# Designing a nanobody against an HTH asnC-type protein

The target is an HTH asnC-type domain-containing protein from the TACK group.

Target sequence: MVETLDRKLLAKLLENSRTPIYKMAEELGVTRQTLSKKLKKLEKEYSLKYTVLPDLKKLGLNLKAYVLLSITSSDEARRKVETKIRKMKEIAQAHYIYGRFDMLLEVLVKDRDELSKLIDVLHETEGVQETETYIVREEVKYKPMDPLLKAMKDRKK

Starting nanobody, numbered sequentially along the chain: QVQLVESGGGLVQAGGTLKLSCAASGSTFNINAMAWYRQAPGKQRELVASIRSSGITRYADSVKGRFTISKDNAENTLYLRMNSLKPEDTAVYYCKARDMTEYRARNYWGQGTQVTVSS

Computed backbone of the complex, before any changes:
């Protein structure tokens, strides 16, 4: 029962953070003043960040790829690869993984020419041994907050 | 699988010439880029020259006009002709190849060959 309003408010924000306060208050059965205070508390407590997620294809980033990357076992080489990856703006995400490869990269670029240049840069970086590239053909789902939204809508104690 | 074997290193007087070779064996894949690197004692490995399958070459400033990189595509053999050698060129020279088959790319390195330039 405690935090039920917190979960419902967060769910509303995850669905559309630009919903007017009066509308969220009406839907949640509270006053605008109560909701406004709760929102400020949530923003601080959970360090909420507001941004926009535009349609990247309409802005010219038409190619998404996932790149698996293997690195020599040297600690120095790994640090150099990490430093290089952090500077590469074409790389949206980078993760160490378990398995045959060491890292998984999410890459967003304009076209295949830019992808090829990015692969060249990776292979010129000390420590990089192998890459395997998977170009996204079709995006079936991109809802990164759906799991959190599901958890926030659960009302069980 | 690609194995790279360098040869042609040795001792030479300043102003001399050497030709390094790097033979790629077991190459059932597409070698689309090859390069020479060098490492002097106590220094980081540095790019000397590179060549792409397109024929585009790149040289380190310190060797421009003196060194020539070339590749025999039929033999998958990389060469480095080094003219006007200087004591500063003393290093272990390594061959690097990138094998690329469709969406996979892998770097291979040779064991290195020593070049020593005496004054």
């Amino acid at each position: 029962m405690v935090e039920t309003l917190d979960r419902k408010l967060l769910a509303k924000l995850l669905e559309n953070s630009r919903t007017p306060i009066y509308k969220m208050a009406e839907e949640l059965g509270v006053t605008r003043q109560t909701l406004s205070k709760k929102l400020k508390k949530l923003e601080k407590e959970y360090s909420l960040k507001y941004t926009v997620l535009p349609d990247l294809k309409k802005l010219g980033l038409n190619l998404k790829a996932y790149v698996l990357l293997s690195i020599t076992s040297s600690d120095e080489a790994r640090r150099k690869v990490e430093t290089k990856i952090r500077k590469m703006k074409e790389i949206a995400q980078a993760h160490y993984i378990y398995g045959r490869f060491d890292m998984l990269l999410e890459v967003l670029v304009k076209d295949r020419d830019e992808l090829s240049k990015l692969i060249d840069v990776l292979h010129e970086t000390e420590g990089v041994q192998e890459t395997e590239t998977y170009i996204v053909r079709e995006e079936v789902k991109y809802k990164p907050m759906d799991p959190l939204l599901k958890a926030m809508k659960d009302r069980k104690k | 699988q690609v194995q790279l074997v360098e040869s042609g290193g040795g001792l030479v007087q300043a102003g001399g010439t050497l030709k390094l070779s790097c033979a790629a064996s077991g190459s059932t894949f597409n070698i689309n880029a090859m390069a020479w690197y060098r490492q002097a004692p106590g220094k980081q490995r540095e790019l000397v020259a590179s060549i792409r399958s397109s024929g585009i070459t790149r040289y380190a400033d310190s060797v421009k006009g003196r060194f020539t990189i070339s590749k025999d595509n039929a033999e998958n053999t990389l060469y480095l002709r080094m003219n006007s050698l200087k004591p500063e060129d003393t290093a272990v020279y390594y061959c690097k190849a990138r094998d690329m088959t469709e969406y996979r790319a892998r770097n291979y390195w040779g064991q290195g060959t020593q070049v020593t330039v005496s004054s």

Every structure and binding outcome here is a prediction, with no affinity measurement behind it.

## 1. R104G

Hypothetically, would R104G make the nanobody worse or better at binding?

Prediction: Worse. In the binder's CDR3 loop, R104 rests against target E132. With glycine, no reliable pose emerges, perhaps because the swap removes that contact and loosens the loop. The starting design remains the current lead.

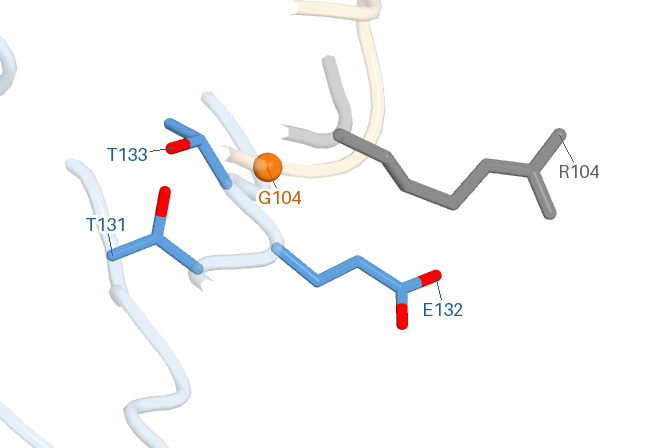
R104G laid onto the earlier pose near target T131, E132 and T133, with the old side chain gray, the new one orange and target residues blue. Dashes in these pictures mark polar contacts in a single prediction; a bond that most other predictions lack is treated as absent in the text.

## 2. M100K

What is the binding consequence of M100K?

Prediction: Greatly enhanced binding. The CDR3 methionine has no steady contact. Lysine forms a salt bridge with target D120, hydrogen-bonds to the side chain and backbone of S116, and lies against I119. Its long stem and charged tip seem well matched to this helix.

Elsewhere, binder R52 gains a salt bridge to target E124, while binder R98 and Y103 gain hydrogen bonds to the target's D120 backbone and R112, respectively. This variant becomes the current lead.

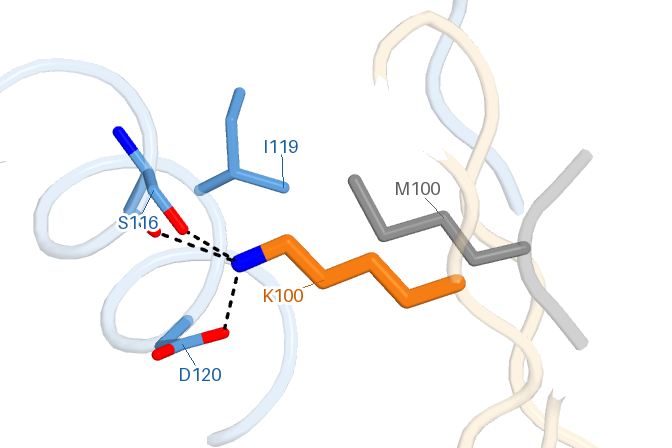
M100K beside target S116, I119 and D120.

## 3. K100L

Is there any binding benefit from K100L?

Prediction: None, it is a major liability. Leucine cannot supply lysine's bonds to target S116 and D120, and the model finds no convincing pose. Hydrophobic character alone appears insufficient here, so K100 stays.

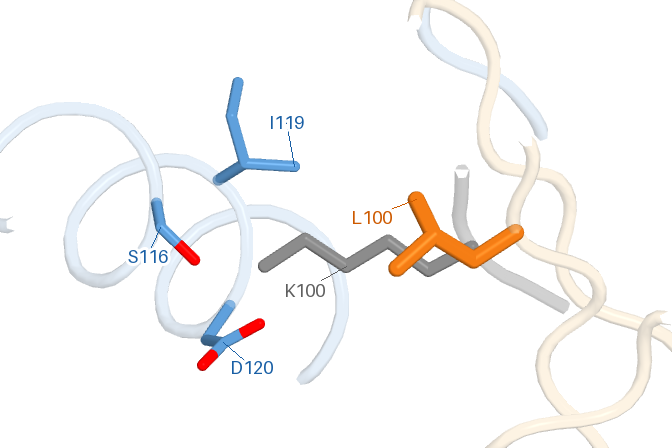
K100L beside target S116, I119 and D120.

## 4. N107L

Would N107L weaken or strengthen binding?

Prediction: Weaken it greatly. N107, in CDR3, hydrogen-bonds to target H123 and the backbones of H123 and V128, while its own backbone pairs with Q129. Leucine is similar in size but has no polar tip, which may explain why its pose is uncertain. N107 stays.

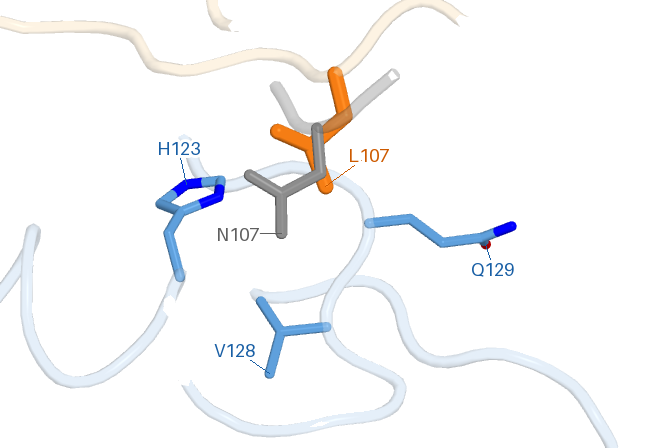
N107L beside target H123, V128 and Q129.

## 5. K96R + R104Y

How would you sum up the effect of K96R + R104Y on binding?

Prediction: Sharply reduced binding. In the current lead's CDR3, K96 hydrogen-bonds to the target's H123 backbone and R104 forms a salt bridge with target E132. The variant has no dependable pose. Arginine is bulkier than lysine and tyrosine lacks a positive charge, so either swap could be responsible. Neither is kept.

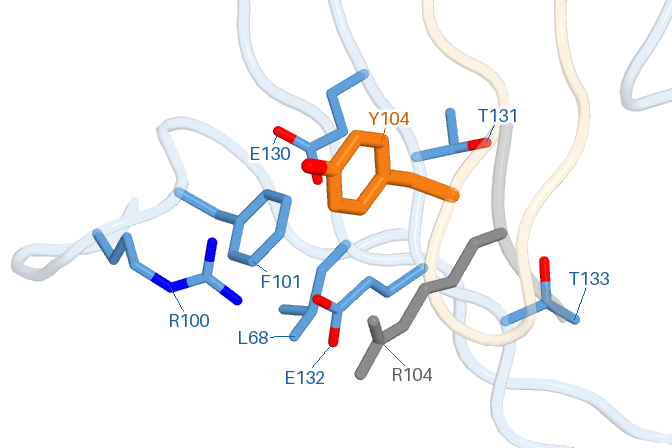
R104Y laid onto the earlier pose, near target residues including R100, F101 and E132.

## 6. E102Q

Does binding gain anything from E102Q?

Prediction: No clear benefit or harm. E102, in CDR3, forms a salt bridge with target R112, whereas neutral glutamine only grazes it. That charge pair therefore seems to contribute little. The current lead keeps E102.

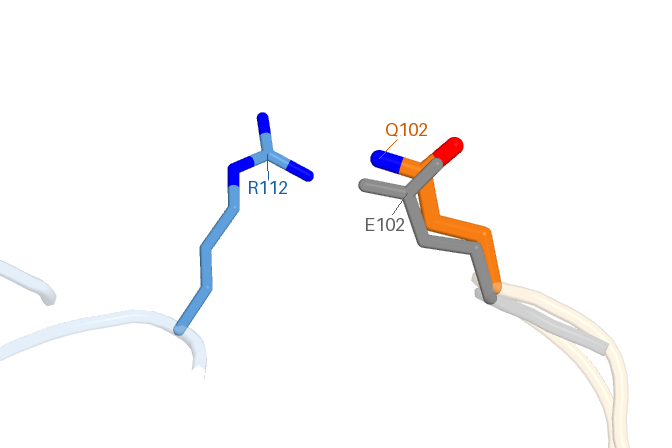
E102Q beside target R112.

## 7. E102P

Would binding be worse or better with E102P?

Prediction: Worse. Proline gives up the bridge to target R112 and only brushes T133, while binder R104 ends up near the like-charged target R100. Since glutamine loses the bridge harmlessly, the likelier cause is proline's rigid backbone reshaping the loop. The swap is dropped.

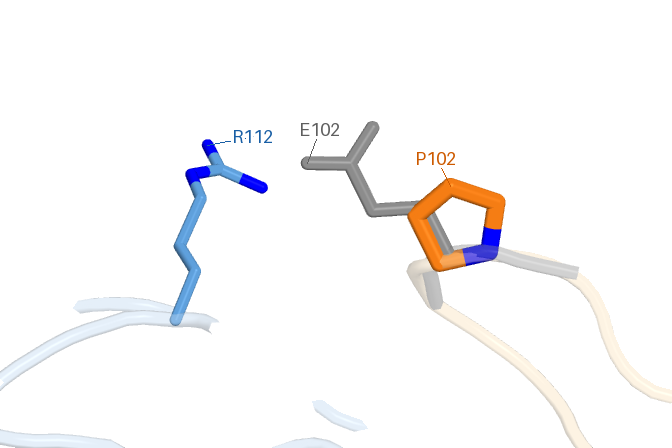
E102P beside target R112.

## 8. K100Y

What does K100Y mean for binding?

Prediction: Greatly reduced binding. Lysine's contacts with target S116, I119 and D120 give way to an unresolved pose. Tyrosine can hydrogen-bond, but its bulky, uncharged ring is probably a poor substitute for a flexible, positive side chain. K100 stays.

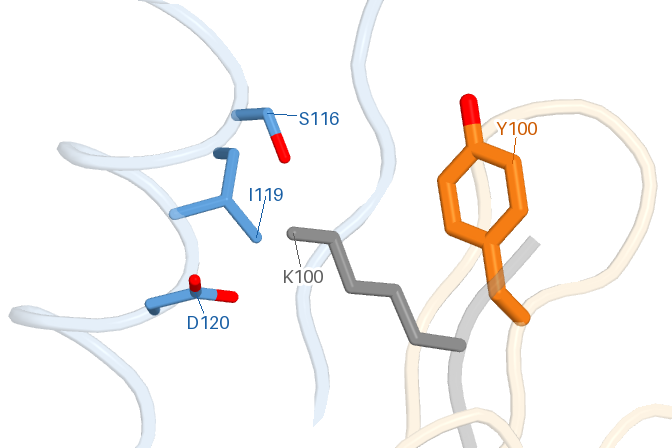
K100Y beside target S116, I119 and D120.

## 9. N107D

Is there a binding advantage to N107D?

Prediction: None, it carries a heavy cost. Aspartate still contacts target H123 and pairs with the Q129 backbone, but the hydrogen bonds to the H123 and V128 backbones disappear. Binder Q44 and R52 also lose their links to target K80 and E124, respectively.

Asparagine's amide can donate hydrogen bonds to backbone carbonyls. Neither aspartate's nor leucine's side chain can, which plausibly explains both results. N107 stays.

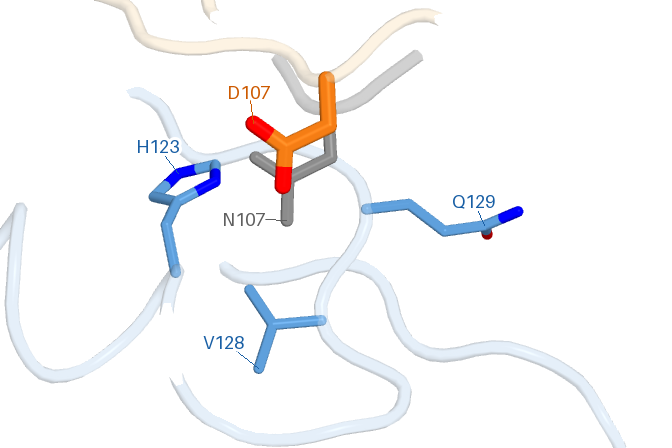
N107D beside target H123, V128 and Q129.

## 10. R98S + A105V

Would R98S + A105V hinder or help binding?

Prediction: Hinder it severely. Both CDR3 residues lie against target H123. Binder R98 also forms a salt bridge and a hydrogen bond with target D120, while binder A105 pairs with the target's T131 backbone. No trustworthy pose remains. Serine may offer too little contact, or valine may crowd the site, but their effects cannot be separated. Both are dropped.

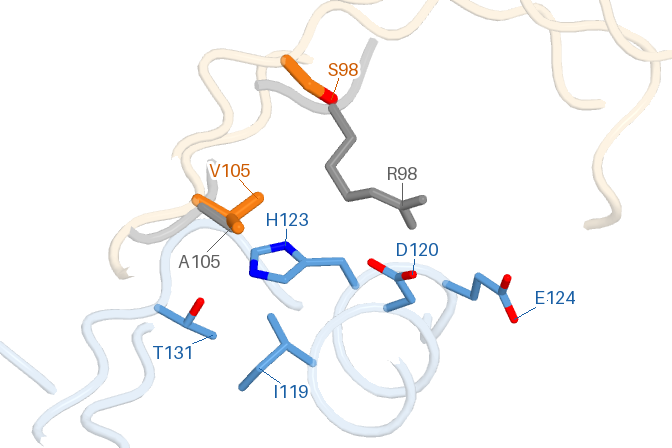
R98S + A105V near target I119, D120, H123, E124 and T131.

## 11. A33Y + Y103F

What happens to binding with A33Y + Y103F?

Prediction: Enhanced binding. Position 33, in CDR1, makes no steady contact before or after. In CDR3, F103 retains the backbone pairing with target T133 and the contact with I135, but loses tyrosine's hydrogen bond to R112. Binder E102 now nestles against target R112, while binder R98 loses some contact with target D120.

These shifts do not clearly explain the gain, and neither swap can take sole credit. Both enter the current lead.

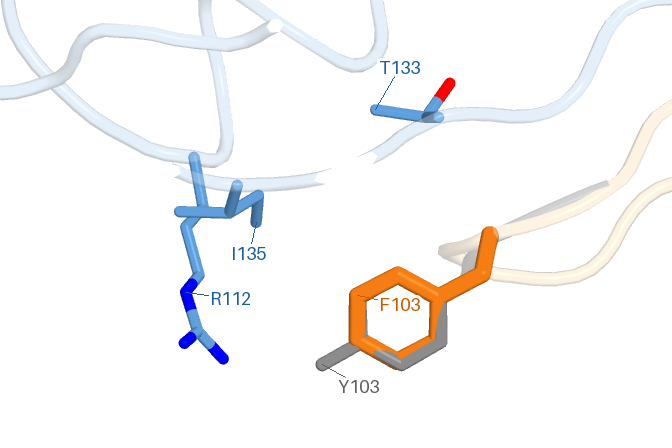
Y103F beside target R112, T133 and I135.

## 12. K100Y + R104H

Does K100Y + R104H offer any binding benefit?

Prediction: None, the pair is a serious liability. Y100 only skims target S116 and I119, losing lysine's hydrogen bonds and its bridge to D120. H104 hydrogen-bonds to target E130, which R104 hardly touches. Binder R106 gains a bridge to E130 too, but approaches the positive target R100, and binder E102 no longer nestles against target R112.

Given its earlier result alone, K100Y probably accounts for much of the loss. Neither swap is kept.

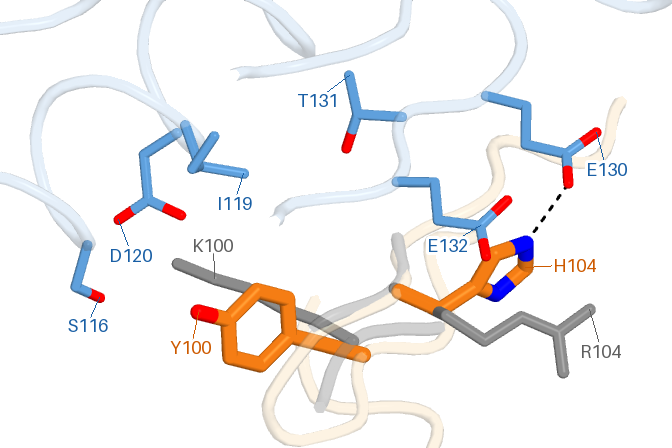
K100Y + R104H near target S116, I119, D120, E130, T131 and E132.

## 13. N32D

Hypothetically, would N32D make binding worse or better?

Prediction: Neither, to any clear degree. N32, in CDR1, has no steady contact. Aspartate brings a negative charge near target D120, while binder R98 regains close contact with that residue. Any repulsion seems small or offset. The current lead keeps N32.

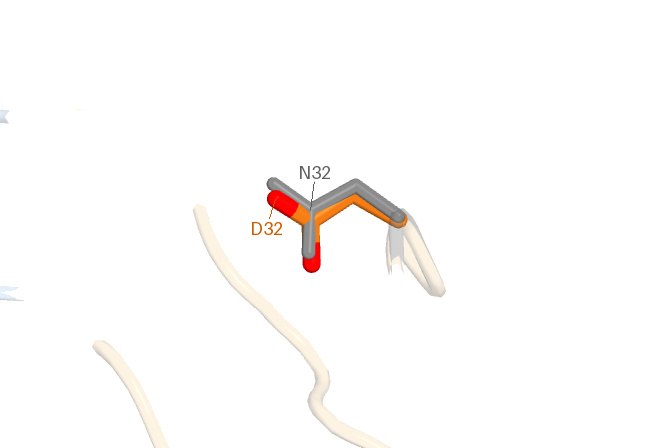
N32D, with no target residue close enough to be drawn.

## 14. R98T

What is the consequence of R98T for binding?

Prediction: Enhanced binding. Threonine keeps the contact with target H123 but gives up arginine's salt bridges to D120 and E124. Other binder residues step in: N32 hydrogen-bonds to target D120, Y33 rests on target E124, and R52 presses against D120. The shorter side chain may make room for these neighbours. This variant becomes the current lead.

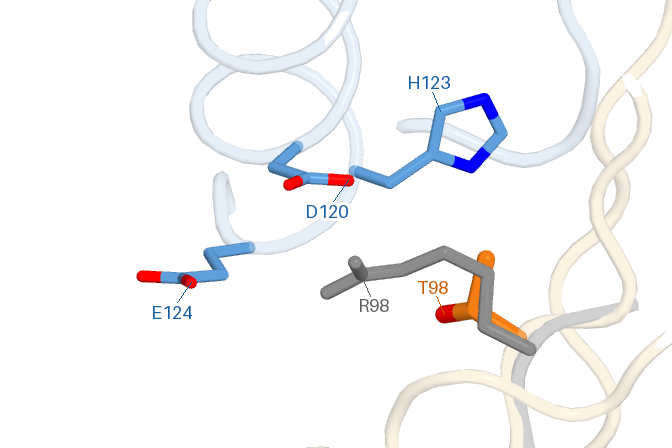
R98T beside target D120, H123 and E124.

## 15. R104G

Is there any binding benefit from R104G in the current lead?

Prediction: None, it is a liability. R104 now only grazes target T131 and E132, and glycine only T131. Binder E102 also loses its snug fit against target R112. So little direct contact is lost that added loop flexibility may be the better explanation. R104 stays.

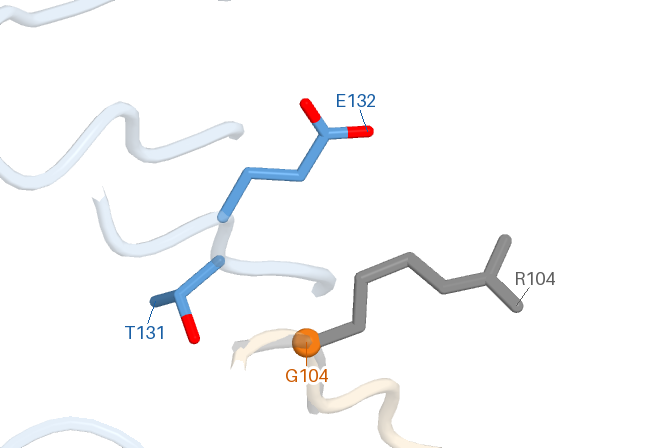
R104G beside target T131 and E132.

## What the predictions favor

The best design is variant 14, carrying A33Y + R98T + M100K + Y103F. It has a confidently modelled interface and is predicted to bind far better than the start.

Final sequence: QVQLVESGGGLVQAGGTLKLSCAASGSTFNINYMAWYRQAPGKQRELVASIRSSGITRYADSVKGRFTISKDNAENTLYLRMNSLKPEDTAVYYCKATDKTEFRARNYWGQGTQVTVSS

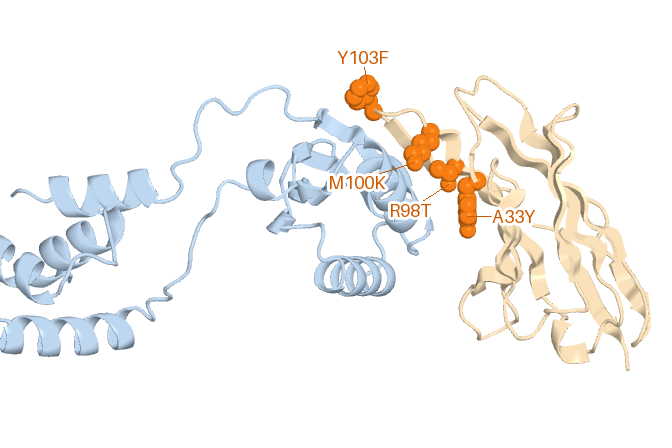
The final complex, with the target pale blue, the binder pale orange and side chains that differ from the start shown as orange spheres.

The predictions favor a CDR3 that engages both the target's helix from R112 to E124 and its strand from Q129 to I135. On the helix, binder position 100 favors lysine, which reaches target S116, I119 and D120. Binder R52 and R58 add positive charge at the helix's acidic residues, and compact T98 lies against target H123, apparently leaving space for CDR1.

Along the strand, binder F103, A105 and N107 pair backbones with target T133, T131 and Q129. Position 103 accommodates an aromatic ring against target I135, and position 107 favors an amide that can donate hydrogen bonds near target H123 and V128.

The predictions argue against leucine or tyrosine at binder position 100, leucine or aspartate at 107, proline at 102 and glycine at 104. K96R + R104Y and R98S + A105V are disfavored as pairs. Salt bridges are not equally valuable: the binder can spare those at 98 and 102, while every tested replacement of K100 is predicted to be costly.